Student: The target is a histidine phosphatase family protein from Aphanomyces. Its site is formed mostly by loops and helices, and the design is a helical minibinder of 64 residues.

Target sequence: MVEVWLIRHGVTAWNVDRRWQGHSDIPLNKEGRQQAANVAAHMLRVHATTPFDVLLSRCIVMNDLSRARGTAESVGKMLSLPVELDARFREEHYGLLEGHTTDEIMNCPILAAVHQARSEGPLAPNDPGESRQEGLDRAALALQFIAETFRHAKRIAVFTHGGFILNCFRHLGGYPAAYPVVKENKCPKIANTSISILKVESANDSHVWTAEQWGSTPHRQSRE

Starting binder: MFEKEKKKLIKLTIKKSKEFGLSEKSMKKLVKFYLKRFNKAKNKEEAEYLIIDVEQEFLEFWNS

Computed backbone of the complex, before any changes:
Amino acid sequence: MVEVWLIRHGVTAWNVDRRWQGHSDIPLNKEGRQQAANVAAHMLRVHATTPFDVLLSRCIVMNDLSRARGTAESVGKMLSLPVELDARFREEHYGLLEGHTTDEIMNCPILAAVHQARSEGPLAPNDPGESRQEGLDRAALALQFIAETFRHAKRIAVFTHGGFILNCFRHLGGYPAAYPVVKENKCPKIANTSISILKVESANDSHVWTAEQWGSTPHRQSRE
Amino acid sequence: MFEKEKKKLIKLTIKKSKEFGLSEKSMKKLVKFYLKRFNKAKNKEEAEYLIIDVEQEFLEFWNS
Repeated sequence: MVEVWLIRHGVTAWNVDRRWQGHSDIPLNKEGRQQAANVAAHMLRVHATTPFDVLLSRCIVMNDLSRARGTAESVGKMLSLPVELDARFREEHYGLLEGHTTDEIMNCPILAAVHQARSEGPLAPNDPGESRQEGLDRAALALQFIAETFRHAKRIAVFTHGGFILNCFRHLGGYPAAYPVVKENKCPKIANTSISILKVESANDSHVWTAEQWGSTPHRQSRE
Repeated sequence: MFEKEKKKLIKLTIKKSKEFGLSEKSMKKLVKFYLKRFNKAKNKEEAEYLIIDVEQEFLEFWNS
């Protein structure tokens, strides 16, 4: 049984401005850097009790996505663990939509058509992005990669993005596979530096995933 | 026909658009966008998945 932590990066200026980020490299803002330090302190406390596996603890940051890398590097320094980069865990590529607000997209006929094509396919030839289905498929392959590569680990951490985490949620049957409960199981809110915890049990070539929690913020004060 | 699901979709899209402070013009365009996709749904399952897609797209906007 492998425990997999999915950690969303800290806040950026484009989170604040409500602009589509994707593969655009927007760094953590001041609040985001503080959030990274806070999640690092929390993970250090967990590491002291039930360690993250040094050999199999992977933090995934793209060079172009400093927001996730900056978060992962804060944790890696605190825990004295190396940070490994893997493109499988990057955010959805929003292509031509990146840098725009939803108001700007919906009020520009060209951008509105790009938005529609992302959902329905095919993408325009000049759109470097990925479709909704391509992003979902990549998240599924990333989970299979984890299960195959780290089957002997106890706990690994993946520093990633909100869209990627939600695609993991969809793939694991939070949506469309959870048909009768879909009305009651809303999309989880994946806040900046939130922690989602999955478990995978592998037998032969079969991998069984369960979700322990989505979007938890234990390093923040809870409300009841 | 799926009229119950259609009403849910419209209501959800309006609710989320208001929560995220979108202009009324953008809200109307999003309703039209989701209805166009809804009219292609072949069964109740597809219609219900589109309601989930509305939630996910708004959460992706926040989650990027």

Tutor: All the structures and binding changes here come from computed predictions, with nothing measured at the bench. Each variant makes swaps in the baseline, the best binder so far, and is compared with it.

Student: What does Phe61Met do?

Tutor: Predicted binding is about unchanged, so the starting design stays the baseline. The binder's Phe61, in helix 3, rests against target Arg18, Trp20 and Thr102. Methionine gives up Arg18 but keeps the others, suggesting that a flexible nonpolar chain can do much of the ring's job.

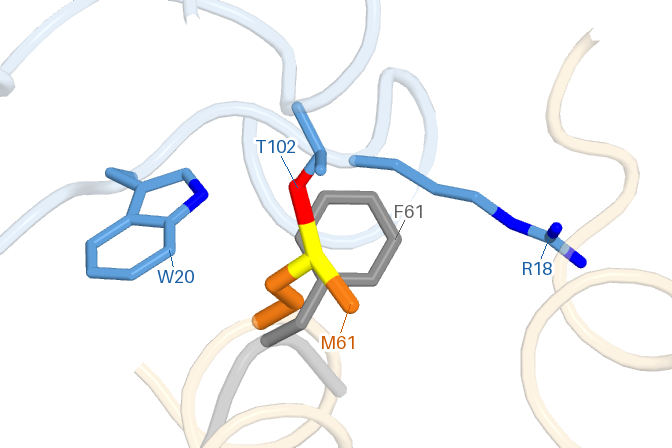
Phe61Met near target Arg18, Trp20 and Thr102, with the old side chain gray, the new one orange and target residues blue. Here and below, any dashes link polar atoms that lie close in one sampled model; the discussion ignores those that don't recur across predictions.

Student: And Gln56Phe?

Tutor: That brings a predicted gain and becomes the baseline. In helix 3, glutamine hydrogen-bonds to target Arg132 and Asn167 and touches Leu166. Phenylalanine instead lies against target Phe169, Arg170 and Cys187. Nearby, binder Ile52 meets target Tyr179, and binder Asp53 trades its salt bridge with target Arg170 for a hydrogen bond to Tyr175. Covering this partly aromatic patch is probably worth more than the polar links given up.

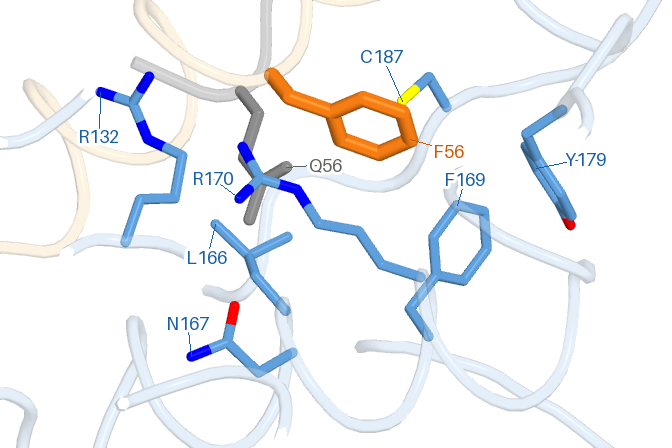
Gln56Phe among target Arg132, Asn167, Phe169, Arg170 and Cys187.

Student: How does Asn63Tyr fare?

Tutor: It comes out about level in predicted binding and is not kept. Near the binder's tail, Asn63 hydrogen-bonds to target Arg8 through both side chain and backbone. Tyrosine keeps the backbone bond and reaches target Lys189 and Ile190, but the side-chain bond goes, and binder Ser64 loses contacts with target Trp20 and Gln21. These changes may cancel.

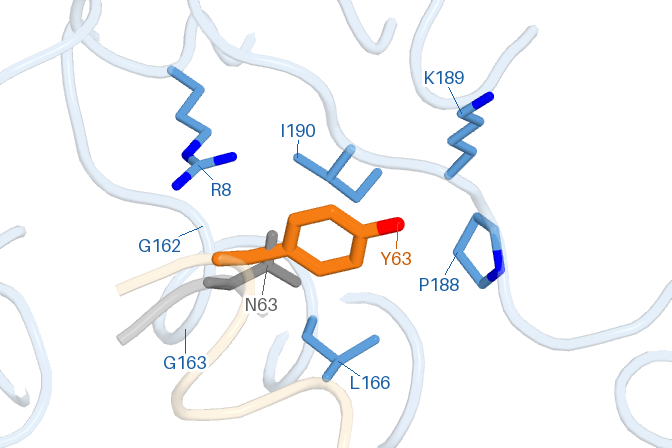
Asn63Tyr beside target Arg8, Gly162, Lys189 and Ile190.

Student: What about Asn63Asp?

Tutor: The result is a predicted loss, so Asn63 stays. Aspartate forms a salt bridge with target Arg8 but drops asparagine's contacts with Gly162 and Leu166. A charged group is costly to pull out of water, and this salt bridge may not repay that cost.

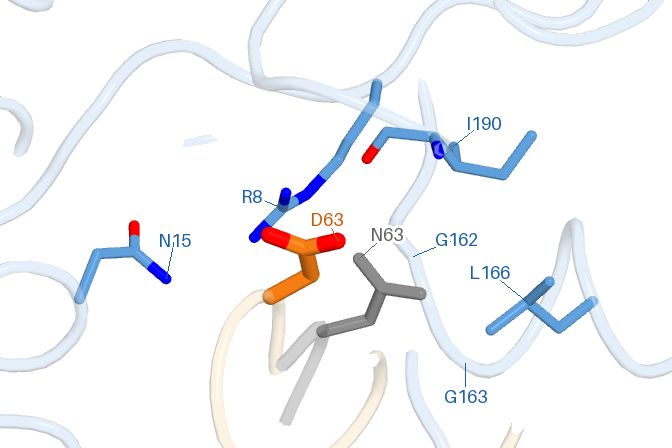
Asn63Asp beside target Arg8, Gly162 and Leu166.

Student: Suppose Phe33Glu and Tyr49His come together?

Tutor: Little change is predicted, and the baseline stands. In helix 2, Glu33 keeps phenylalanine's contact with target Gln116 but not His115. In helix 3, His49 keeps tyrosine's contact with target Pro176 but not Ala177. Binder Lys40 gains a salt bridge to target Glu120. Perhaps the original rings contribute little, or the bridge makes up for them.

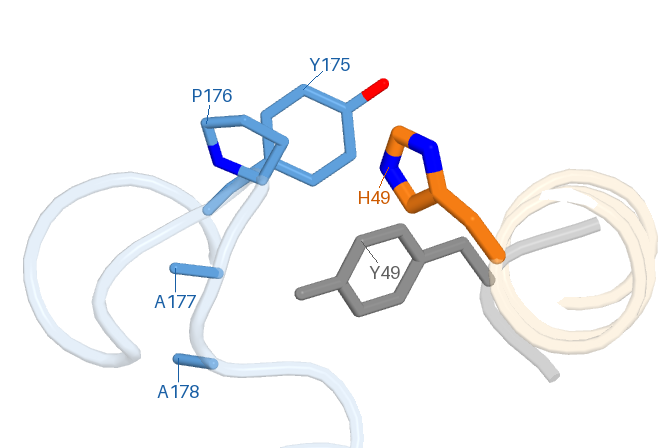
Tyr49His next to target Tyr175, Pro176 and Ala177.

Student: What happens with Leu30Ile?

Tutor: It gives a predicted loss and is dropped. Both side chains touch target Met106, so that contact does not explain it. Isoleucine branches closer to the backbone and may suit helix 2 less well.

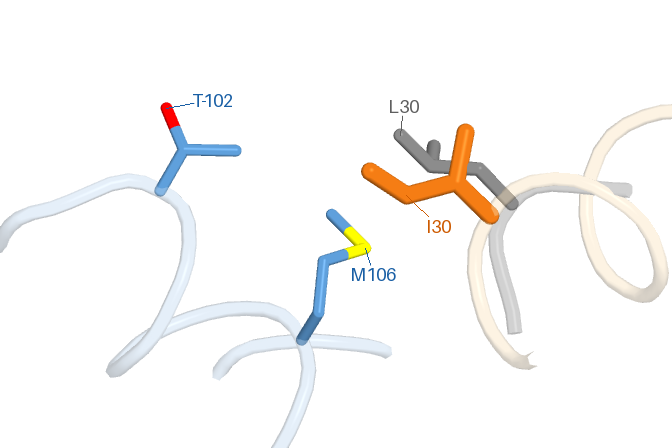
Leu30Ile next to target Thr102 and Met106.

Student: And Ser26Gln with Asn63Tyr?

Tutor: The predicted loss is large, and neither is kept. In helix 2, binder Ser26 hydrogen-bonds to target Asp103 and Asn107. The variant cannot be placed reliably on the target, so its contacts are unknown. Since Asn63Tyr alone is neutral, suspicion falls on glutamine being too long for serine's spot, though the pairing could matter.

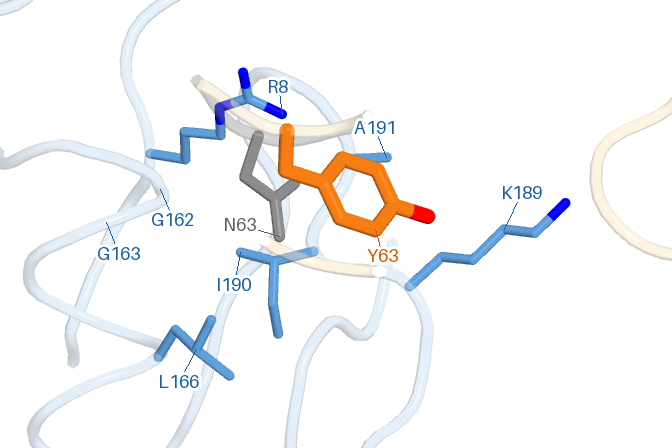
Asn63Tyr with target Arg8, Gly162, Leu166 and Ile190.

Student: How about Leu22Gln with Phe61Met?

Tutor: That pair shows a predicted loss and is set aside. Gln22, in the loop before helix 2, touches target Thr102 as leucine does, and Met61 retains target Trp20 and Thr102, so these contacts reveal little. Phe61Met alone is neutral in the starting design, which hints that position 22 prefers nonpolar leucine.

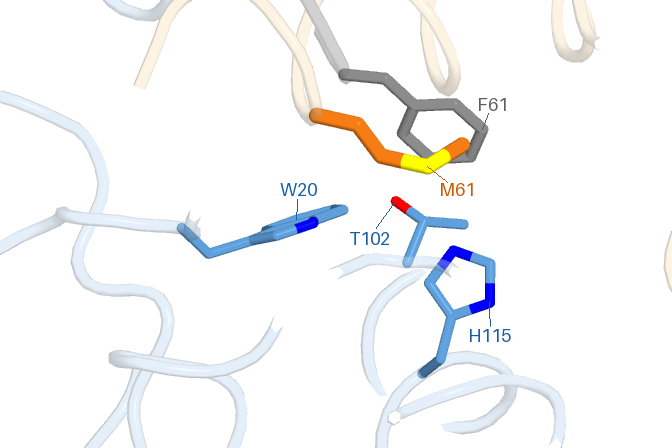
Phe61Met near target Trp20, Thr102 and His115.

Student: What comes of Gly21Asp, Ser26His and Glu60Lys?

Tutor: A large predicted loss leaves the baseline in place, with no trustworthy arrangement to inspect. The binder's Glu60 forms salt bridges with target Arg118 and Arg132, which lysine would probably repel, despite the target's acidic Glu92 nearby. Histidine may disrupt Ser26's hydrogen bonds, and aspartate adds negative charge to a binder loop close to target Asp103. Any of these could be responsible.

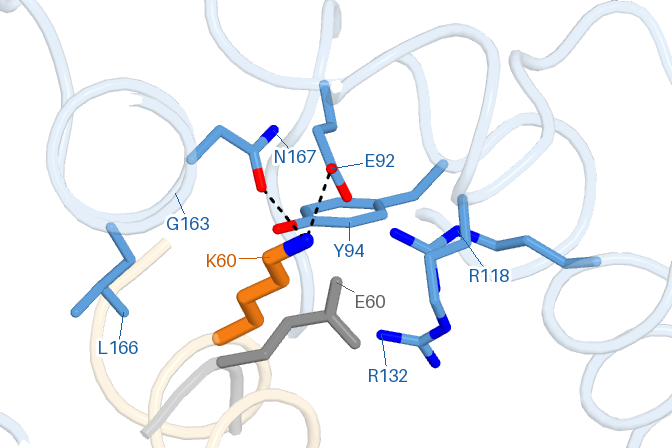
Glu60Lys among target Glu92, Tyr94, Arg118 and Arg132.

Student: What do Ser23Ile and Phe33Met do?

Tutor: Together they yield a predicted gain, and both enter the baseline. In the binder's loop, Ile23 keeps the backbone hydrogen bond to target Asp103 and replaces serine's side-chain bond with packing. Met33 only grazes target His115, where the ring lay against His115 and Gln116, while binder Phe56 picks up target Val182. The binder may settle more comfortably, but neither swap can be credited alone.

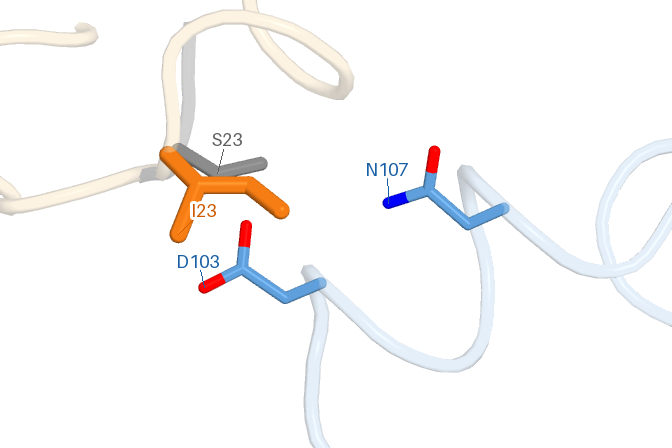
Ser23Ile beside target Asp103 and Asn107.

Student: And Leu22Met, Tyr49Met and Phe61His?

Tutor: They amount to a predicted loss, so none stays. Met22 still touches target Thr102, Met49 lies against target Tyr175 and Pro176, and His61 adds hydrogen bonds to target Trp20 and the backbone of Arg18. Burying a more polar ring may cost more than those bonds return, though the three effects cannot be separated.

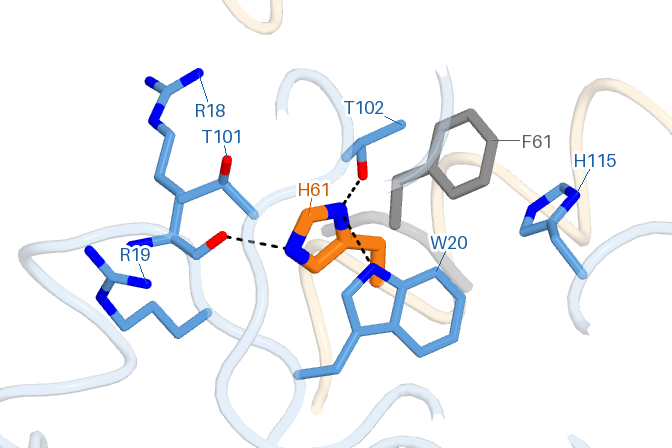
Phe61His near target Arg18, Trp20 and Thr102.

Student: Where do Lys25Ser, Lys29Asn and Asn63Tyr lead?

Tutor: To a predicted gain, with all three carried into the baseline. In helix 2, the lysines merely touch the target around Asn107. Both shorter replacements hydrogen-bond to it, and Asn29 also bonds to the backbone of target Met106. Tyr63 gives up target Arg8 but lies against Gly162, Leu166 and Ile190, bonding to the backbone of Ile190. Since tyrosine alone is neutral on an earlier baseline, the helix 2 swaps or the combination may be responsible.

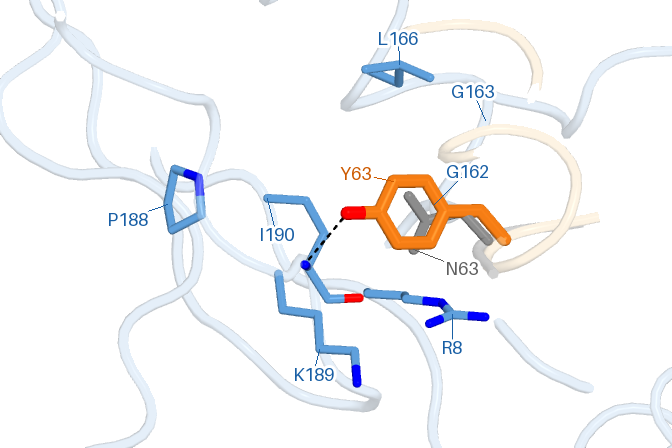
Asn63Tyr among target Arg8, Gly162, Leu166 and Ile190.

Student: What about Leu30Tyr with Glu55Lys?

Tutor: A loss is predicted, and the baseline holds. Tyr30 keeps target Met106 and adds Thr102 and a hydrogen bond to His115, while position 55 in helix 3 hardly meets the target either way. Binder Glu60 loses its contact with target Trp20. The larger ring may shift the binder, though the charge reversal could also matter.

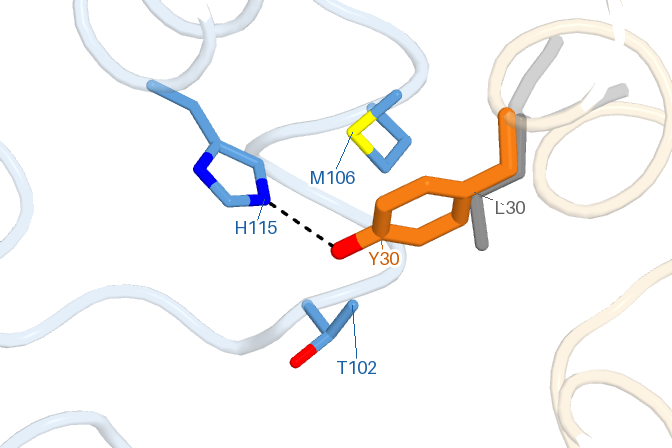
Leu30Tyr beside target Thr102, Met106 and His115.

Student: How does Ser64Ile do?

Tutor: Predicted binding holds steady, and serine stays. At the binder's tip, isoleucine loses serine's hydrogen bond to target Trp20, but still touches Trp20 and Tyr94 and adds Arg19. It looks like an even trade.

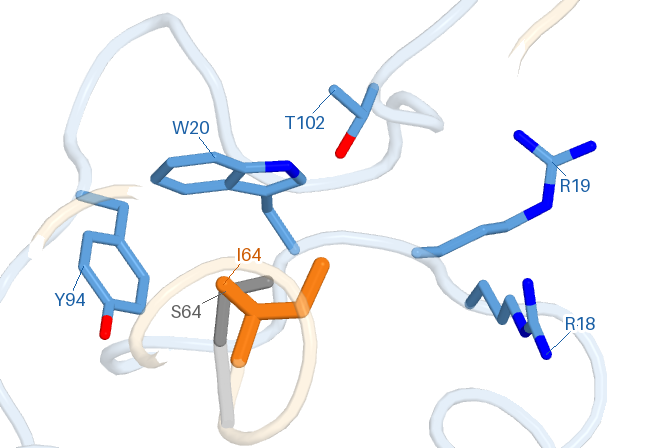
Ser64Ile near target Arg19, Trp20 and Tyr94.

Student: And Phe20Leu, Ser26Asn and Lys40Tyr?

Tutor: This variant suffers a large predicted loss and is discarded. Leu20, in helix 1, loses phenylalanine's hold on target Arg18, and Tyr40 loses lysine's salt bridge to target Glu120. Asn26 still bonds to target Asp103 but not Asn107, and binder Ser25 and Asn29 lose their bonds to Asn107 too. Each swap removes something, so the blame may be shared.

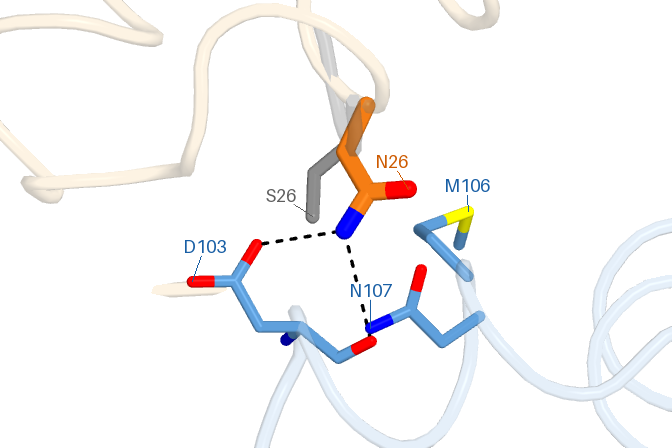
Ser26Asn beside target Asp103, Met106 and Asn107.

Student: What does Asp53Phe change?

Tutor: Very little in predicted binding, so it is not adopted. In helix 3, aspartate's hydrogen bond to target Tyr175 goes, and phenylalanine only brushes Ser119 and Arg132. That bond seems dispensable, and the ring finds little to cover.

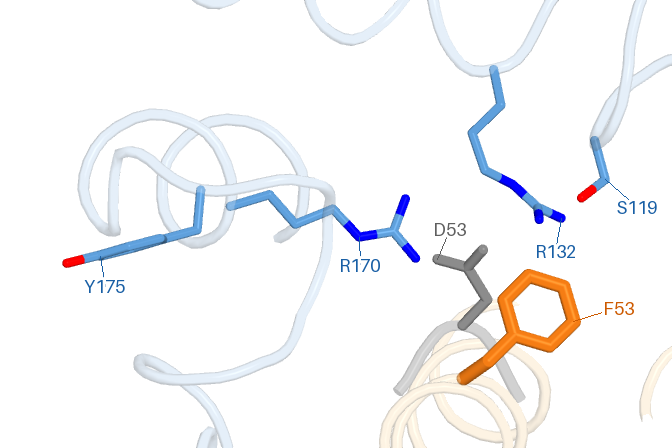
Asp53Phe near target Ser119, Arg132 and Tyr175.

Student: And Ser26His by itself?

Tutor: It causes a large predicted loss, so serine remains. Histidine touches target Met106 but forfeits the hydrogen bonds to Asp103 and Asn107. Binder Leu22 and Ile23 also come away from target Thr102 and Asp103. A bulky residue probably pries this region apart, which fits the large predicted loss in every variant that enlarges Ser26.

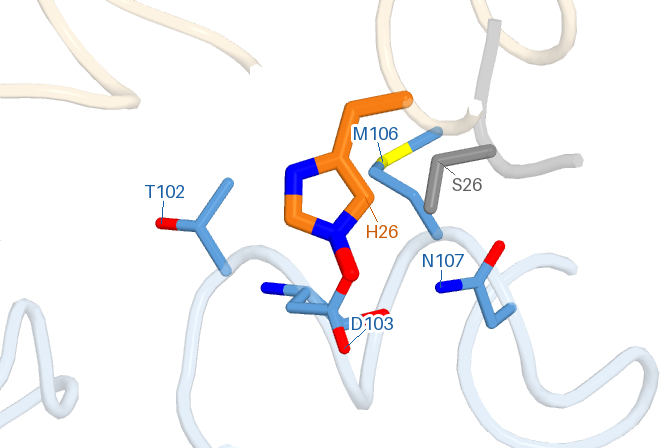
Ser26His among target Thr102, Asp103, Met106 and Asn107.

Student: Which design is best overall?

Tutor: The one carrying Ser23Ile, Lys25Ser, Lys29Asn, Phe33Met, Gln56Phe and Asn63Tyr. It shows a large predicted gain over the start, with a confidently modelled interface.

Final binder: MFEKEKKKLIKLTIKKSKEFGLIESSMKNLVKMYLKRFNKAKNKEEAEYLIIDVEFEFLEFWYS

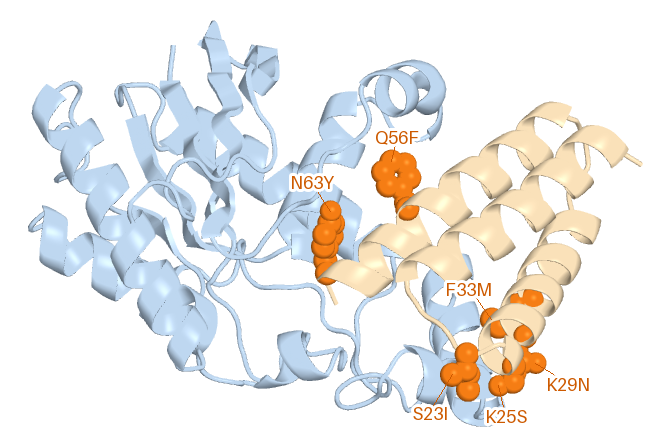
The final complex, with the target pale blue, the binder pale orange and side chains that differ from the start as orange spheres.

Student: So what does this target want from a binder?

Tutor: The predictions favor a small serine at binder position 26, bonding to target Asp103 and Asn107, and an aromatic ring at 56 against the patch around target Phe169. Leucine is favored at 30, against target Met106. Short polar residues at 25 and 29, Ile23, Met33 and Tyr63 are supported only in combination. More tentatively, the predictions favor keeping binder Phe20 and Leu22, a nonpolar residue at 61, and an acid at 60 facing target Arg118.

They argue against enlarging position 26, putting isoleucine at 30 or placing aspartate at 63. An extra hydrogen bond or salt bridge does not by itself secure a predicted gain here; a side chain that fits its space appears to matter more.